# Designing a minibinder for a flavin reductase family protein

The target is a flavin reductase family protein from Limnohabitans sp. Rim8.

Target sequence: MTIKSAMSRFTTGVTVVTTHFEGQDWGMTCNSFNTVSLEPAMVLWSIRKEANSYQAFTQSCTYLVNVLQADQKDTAMRFASGPQPERFANQLTERTAQKNLRLKYTVAWFECRLAQVVTAGDHDILIGEVTGYGTQEGQGLAYANRQFGVLSAFES

Starting binder: MLPDLKTQEDFDAFLEELVAKAREIAKTGDGKLKQELIDIIKKYREKGFEDPDGQADFAFAYVLSLL

Predicted structure:
Amino acid sequence: MTIKSAMSRFTTGVTVVTTHFEGQDWGMTCNSFNTVSLEPAMVLWSIRKEANSYQAFTQSCTYLVNVLQADQKDTAMRFASGPQPERFANQLTERTAQKNLRLKYTVAWFECRLAQVVTAGDHDILIGEVTGYGTQEGQGLAYANRQFGVLSAFES
Amino acid sequence: MLPDLKTQEDFDAFLEELVAKAREIAKTGDGKLKQELIDIIKKYREKGFEDPDGQADFAFAYVLSLL
């Protein structure tokens, strides 16, 4: 039993977080997204300090959380490996006024102004104030027990 | 024996190999190779393996989903 195995017992959604930093687009898959506040609207996620995108996310002013839908596991993989330009190739996207890329066909998105960075061990927690958001019909992609899945409601 | 994957580039290259193998196994239906691939991933997970970007768990979950 590892700590990662135990943590994976908690079911999460799957997101791709994107930013535009110094003329380049950055994106990475994460499952640490959570809600924080309603007034003002705030969310969080955490990034490993050793991650290649760490500087881009902690030094940028804005970022966007793309909440993946159930049929986007290929997208989740695409943003989990490889050089950044290749991650965005063949992805259907829309550029926001803040220059961030929003992935199409997600179930939700949140564009954020980075409000606070809190160090916690080998990660930083990035707390963002939501400046724009949207939703789209569909099932969210779930992650539990170190596997991708979907949530089935008790009442359909 | 499991390769020793020290850099993100080593892991990314290894992952590309695993994806290709999983796709070939899915086409052929080779149950022995399927179990061997599952066992490789299990061993990395049991050792608590982590690539520098911290993406290994998603990548392994994706490879298994192809089988």

All structures and outcomes here are computed predictions, plausible but never checked by experiment.

## The first two helices and the loop that follows

How does D12S look for binding? Unremarkable, with predicted binding unchanged. In the binder's first helix, Asp12 rests against the target's Ser81 and hydrogen-bonds to the Gly82 backbone. Serine keeps the bond and gives up the packing at no apparent cost. The starting design remains the parent sequence.

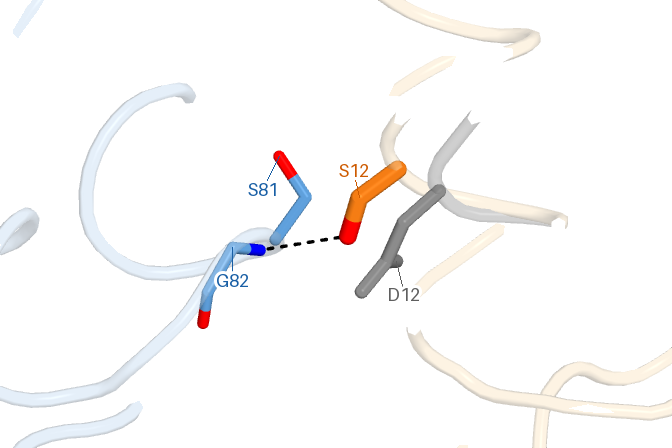
D12S beside Ser81 and Gly82, with the old side chain gray, the new one orange and target residues blue. Here and below, any dashes link polar atoms that lie close in one sampled model; the description keeps to bonds found in a majority of the models.

Would replacing the parent sequence with the R45E variant improve our hit? No, the model predicts a setback. Arg45, in helix 2, lies against the target's Arg146 and hydrogen-bonds to its backbone despite their like charges. Glutamate forms a salt bridge instead, but that bond goes, as does the salt bridge from binder Glu50 to target Lys4. Pairing opposite charges evidently does not make up for these losses.

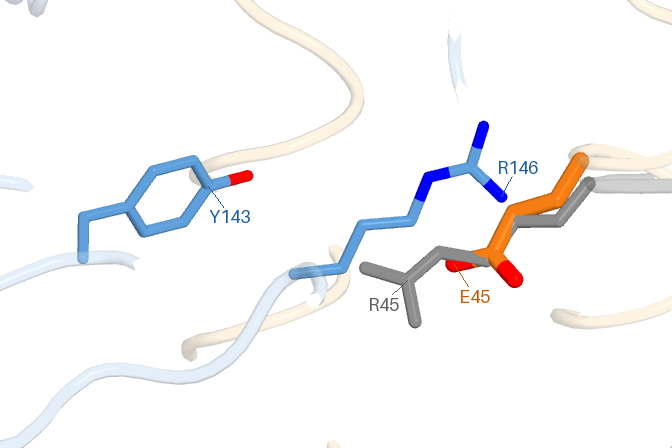
R45E near the target's Tyr143 and Arg146.

Is the E46Q variant a stronger binder? No, it is expected to bind about as well. Glutamate and glutamine at this helix 2 position both only graze the target's Thr2, so the charge probably matters little.

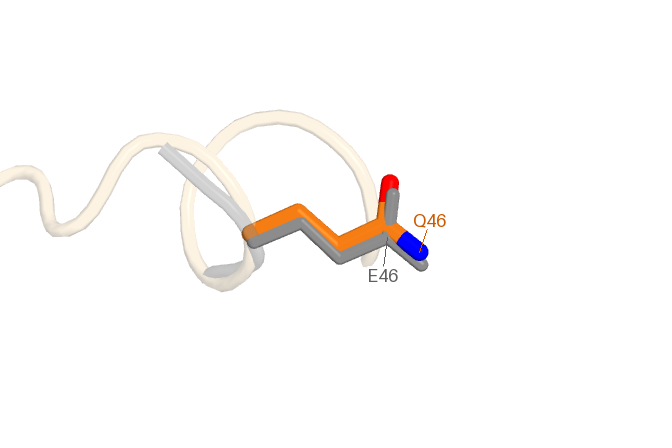
E46Q, with no target residue near enough to draw.

How does D53N look for binding? Neutral, according to the model. In the binder's loop, the amide sits against the target's Asn52 and hydrogen-bonds to its backbone, just as the acid does.

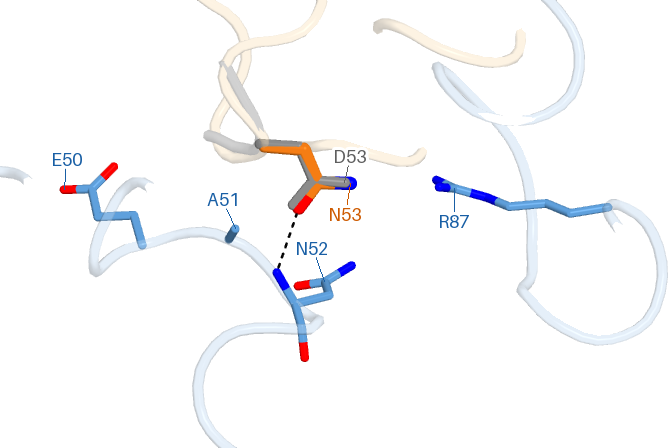
D53N among the target's Glu50, Ala51, Asn52 and Arg87.

Would moving to E50K improve our hit? No, it is predicted to be a lateral change. The binder's loop residue Glu50 forms salt bridges with the target's Lys4 and Arg48, while lysine finds no lasting partner. New contacts elsewhere, from binder Asp53 to target Asn52 and binder Ala61 to target Gln147, may offset the loss.

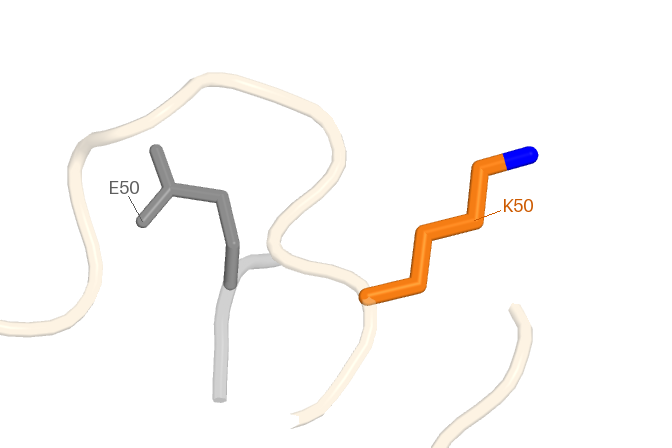
E50K, with the old binder overlaid on the new pose and no target residue close enough to show.

## Helix 3 and the helices beside it

Is the F58R variant a stronger binder? No, it is predicted to be far weaker. Phe58, in helix 3, nestles among the target's Thr29, Cys30, Asn31, Tyr143 and Phe148. With arginine, the model cannot place the binder reliably, so there are no new contacts to read. Burying a charge in this partly aromatic pocket is probably costly.

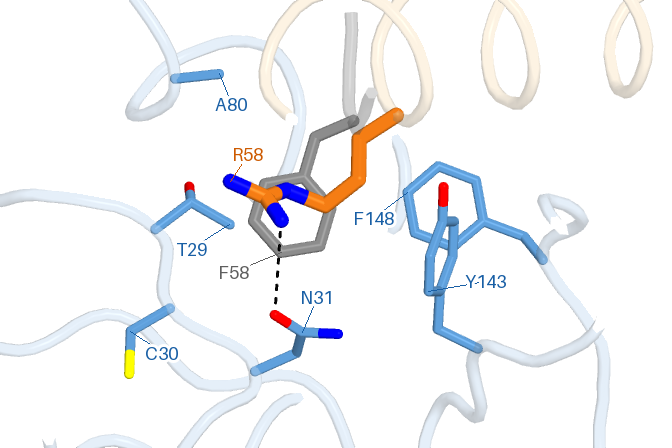
F58R with the target's Thr29, Cys30, Asn31, Ala80, Tyr143 and Phe148.

How does Q55N look for binding? Promising: predicted binding improves. Gln55, in helix 3, touches the target's Ala80 and hydrogen-bonds to the Thr29 backbone. Asparagine keeps only the Ala80 contact in this model, and binder Asp53 stops packing against target Asn52. The shorter amide may fit more easily, but the contacts do not explain the gain. Q55N joins the parent sequence.

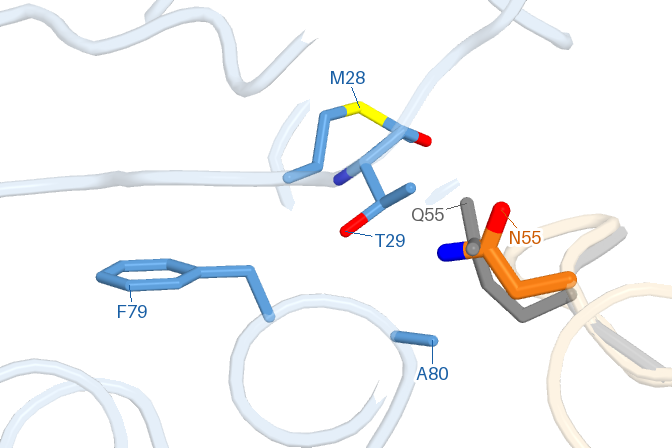
Q55N beside the target's Met28, Thr29, Phe79 and Ala80.

Would adding R45A improve our hit? No, it is a predicted setback. Alanine merely brushes the target's Thr2 and Arg146, losing arginine's packing and its bond to the Arg146 backbone. Binder Asp57 gains contacts with target Tyr143 and Arg146, apparently too little to compensate. Since glutamate also falls short, this position seems to favor a long hydrogen-bond donor.

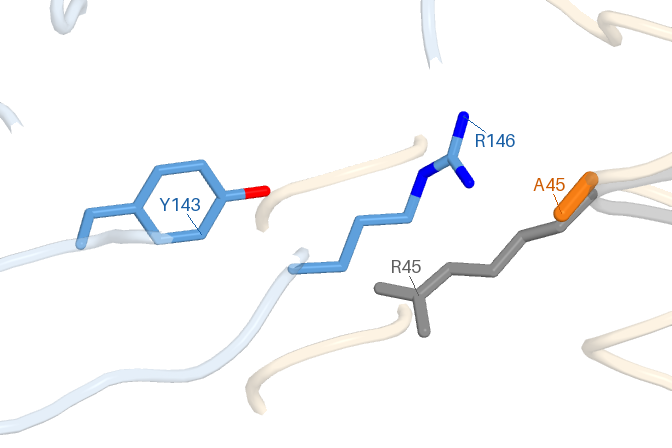
R45A near the target's Tyr143 and Arg146.

Is the D12H variant a stronger binder? Yes, the model rates it stronger. Histidine keeps aspartate's bond to the target's Gly82 backbone, packs against both Ser81 and Gly82, and adds hydrogen bonds to Ser81 and Glu86. Binder Phe11 also settles against Ser81. The ring probably covers this target loop better than aspartate or serine can, though binder Glu16 now sits near the like-charged Glu86. The swap is carried forward.

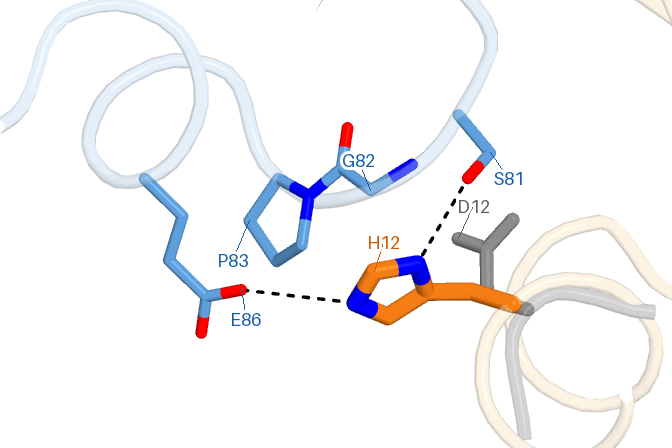
D12H against the target's Ser81, Gly82, Pro83 and Glu86.

How does F58L look for binding? Favorable, with a predicted improvement. Leucine retains phenylalanine's packing on the target's Thr29, Tyr143 and Phe148, exchanges Cys30 and Asn31 for Ala76, and hydrogen-bonds to Tyr143 through its backbone. Binder Gln8 now meets target Ser81, and binder Asp53 shifts from target Asn52 to Met28. A smaller hydrophobic side chain may let the helix seat better. Leu58 enters the parent sequence.

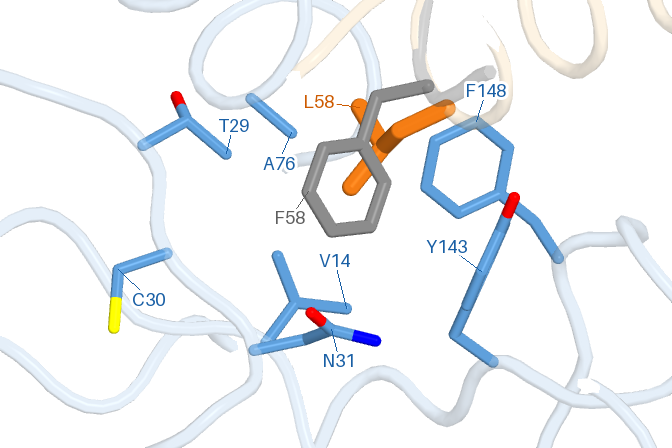
F58L among the target's Val14, Thr29, Cys30, Asn31, Ala76, Tyr143 and Phe148.

## Around the target's Met77

Would the V63Y variant improve our hit? No, the model predicts a large setback. Val63, in helix 3, hardly reaches the target's Met77, whereas tyrosine packs against it. However, binder Gln8 leaves target Ser81, and binder Leu58 loses its backbone bond to target Tyr143. The bulky ring may disturb how the helices sit, though these changes alone hardly explain so large a drop.

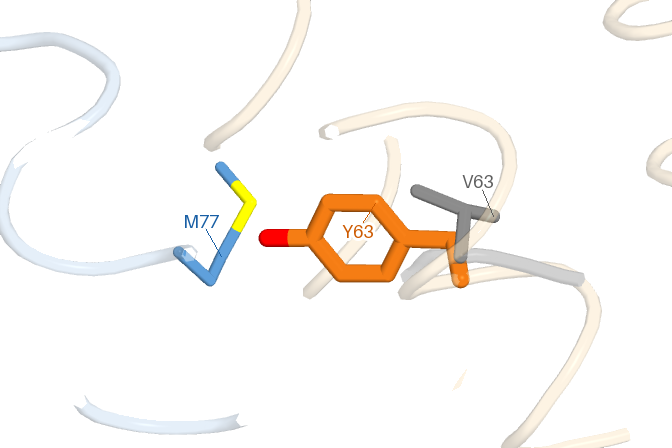
V63Y next to the target's Met77.

Is the Y62L variant a stronger binder? No, it is expected to be weaker. Tyr62, in helix 3, lies across the target's Lys73, Asp74, Met77 and Phe148 and hydrogen-bonds to Asp74. Leucine keeps the other packing but loses Asp74 entirely, and the binder's Arg45, Asp57 and Leu58 each shed a contact. Tyrosine likely suits this patch because it offers both a nonpolar ring and a hydroxyl.

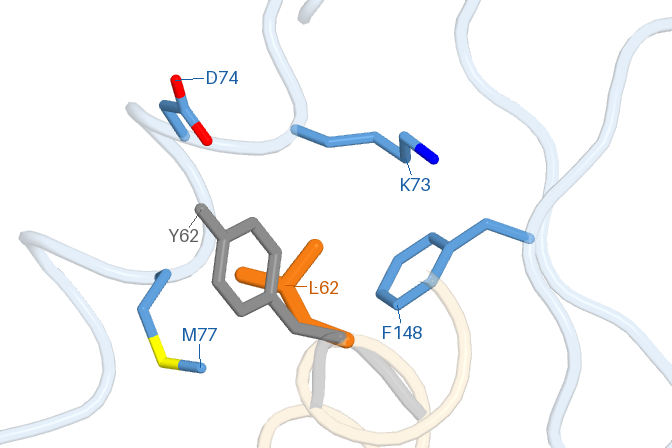
Y62L with the target's Lys73, Asp74, Met77 and Phe148.

How does L15R look for binding? Poor; modelled binding deteriorates. Leu15, in helix 1, packs against the target's Met77. Arginine does too, and adds hydrogen bonds to the Met77 backbone and Ser81, while binder Asp53 slips from target Met28 back to Asn52. The new bonds may not repay the cost of pulling a charged group out of water beside methionine.

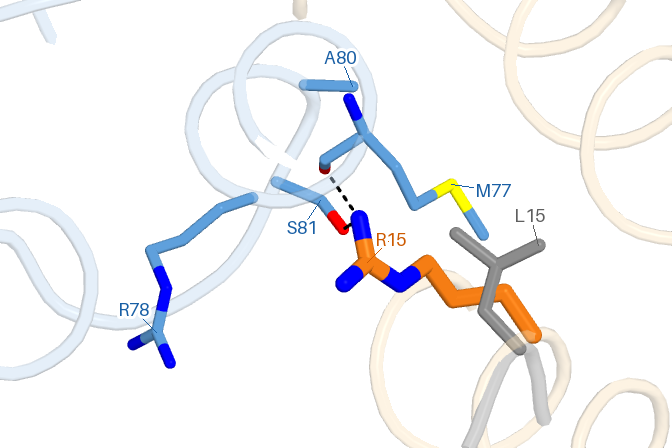
L15R near the target's Met77, Arg78, Ala80 and Ser81.

## Across the loop and the helices

Would switching to D51R improve our hit? No, a setback is predicted. The binder's loop residue Asp51 hydrogen-bonds through its backbone to the target's Arg48, which arginine scarcely touches. Binder Phe49 loses its bond to target Lys4, and helix 1 rearranges its contacts. Positive charge near these basic target residues may unsettle the loop.

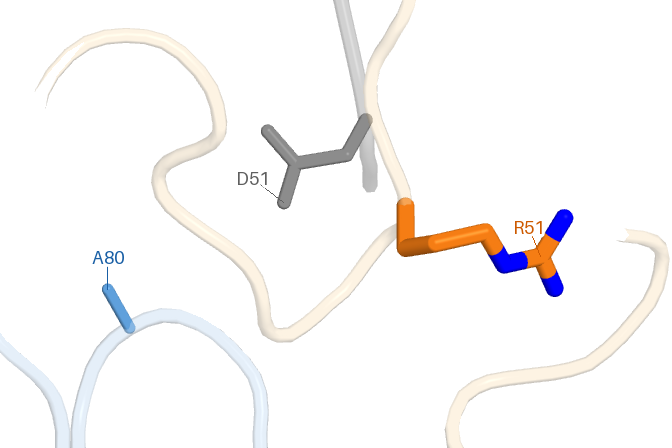
D51R, shown with the target's Ala80.

Is the A61D variant a stronger binder? No, its predicted binding is about the same. Ala61, in helix 3, rests on the target's Phe148. Aspartate instead packs against Tyr143 and Arg146 and hydrogen-bonds to Tyr143, while binder Arg45 and Asp57 lose their bonds to Arg146 and Tyr143, respectively. Gains and losses seem to cancel.

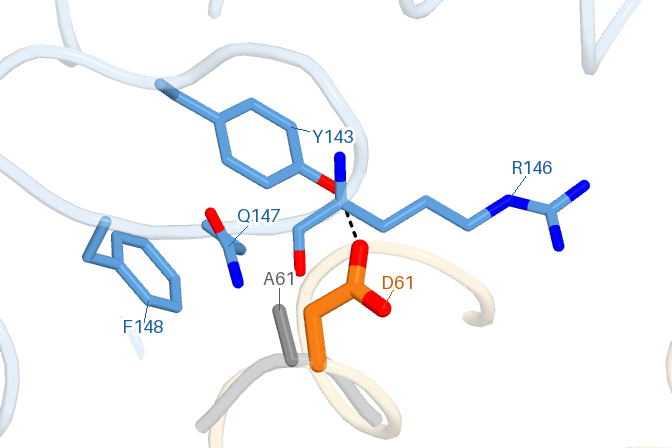
A61D beside the target's Tyr143, Arg146, Gln147 and Phe148.

How does H12N look for binding? Unfavorable, with a predicted decline. Asparagine still touches the target's Ser81 and bonds to the Gly82 backbone, but lacks histidine's hydrogen bond to Ser81 and its packing on Gly82. Binder Gln8 and Phe11 also come away from Ser81. Every residue tried here makes the Gly82 bond, so histidine's advantage probably lies in its ring's wider contact.

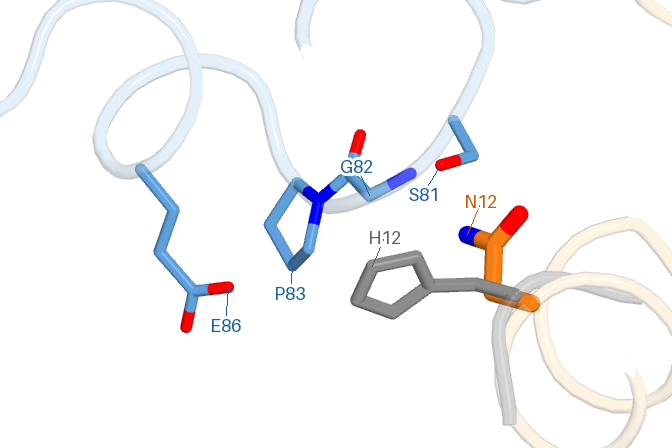
H12N against the target's Ser81, Gly82, Pro83 and Glu86.

Would taking L58I improve our hit? No, the model sees a lateral change. Isoleucine keeps the target's Thr29, Tyr143 and Phe148, trades Ala76 for Asn31, and lacks leucine's backbone bond to Tyr143. This suggests that moderate size and hydrophobicity matter more here than that bond.

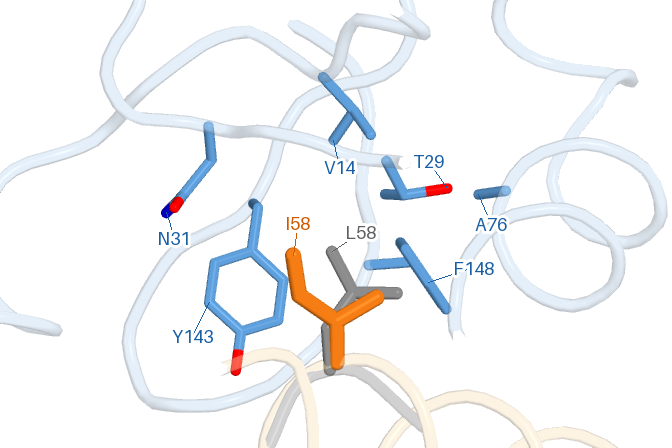
L58I among the target's Val14, Thr29, Asn31, Ala76, Tyr143 and Phe148.

Is the E46D variant a stronger binder? No, it is predicted to bind about as well. Like glutamate and glutamine, aspartate only skims the target's Thr2, so shortening the side chain changes little.

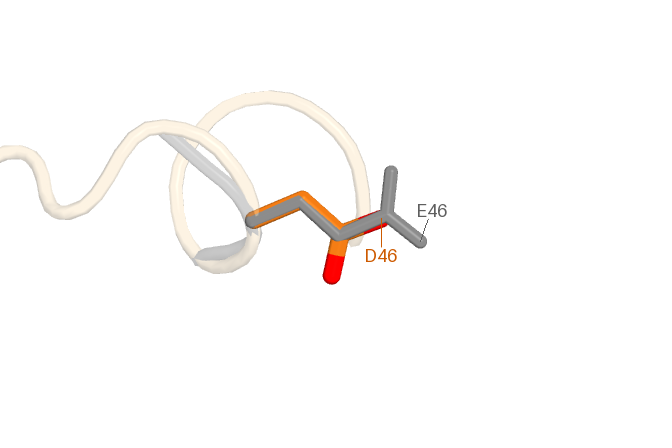
E46D, with no target residue within drawing distance.

How does Q8M look for binding? Unremarkable: computed binding holds steady. In helix 1, methionine leans on the target's Ser81 as glutamine does. Binder His12 and Arg45 lose their bonds to the backbones of target Gly82 and Arg146 with no clear penalty, a caution against explaining any step by a single hydrogen bond.

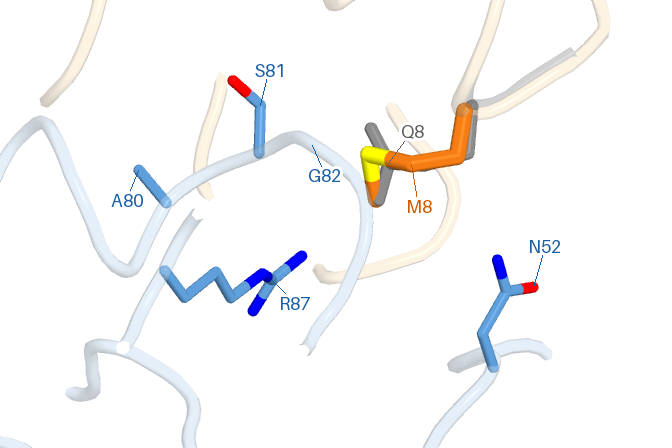
Q8M with the target's Asn52, Ala80, Ser81, Gly82 and Arg87.

## The whole interface

The best design carries D12H+Q55N+F58L and is predicted to bind far better than the starting one.

Final binder: MLPDLKTQEDFHAFLEELVAKAREIAKTGDGKLKQELIDIIKKYREKGFEDPDGNADLAFAYVLSLL

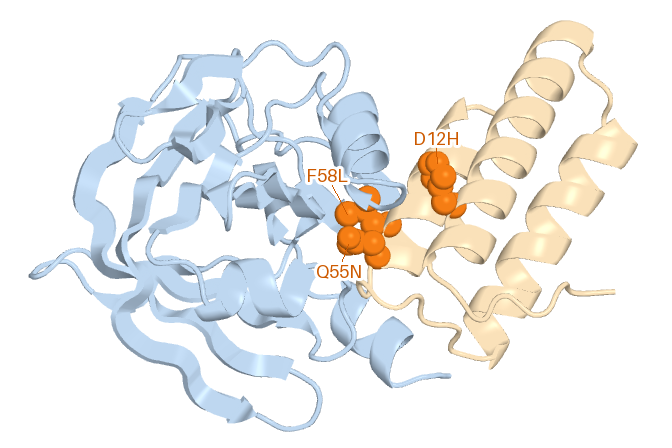
The final complex, with the target pale blue, the binder pale orange and the changed side chains as orange spheres.

The predictions favor an interface built on the binder's helix 3. Position 58 does best with leucine or isoleucine against the target's Thr29, Tyr143 and Phe148. Position 62 prefers tyrosine, which spans target Met77 and bonds to Asp74. Position 55 prefers the short amide of asparagine, which in the final model packs on target Thr29 and Ala80 and bonds to the Thr29 backbone.

On either side, the model favors histidine at 12 against the target's Ser81 and Gly82, leucine at 15 against Met77, and arginine at 45 along Arg146. Binder Asp51 is worth keeping near target Arg48, while Asp57, never varied, forms salt bridges with target Lys4 and Arg146. Binder positions 8, 46, 50, 53 and 61 tolerate the swaps tried.

Above all, the predictions warn against arginine at 58 and a bulky ring in place of Val63. They also disfavor arginine at 15 or 51, glutamate or alanine at 45, leucine at 62, and small polar residues in place of His12. On this target, a good fit appears to count for more than an added salt bridge or hydrogen bond.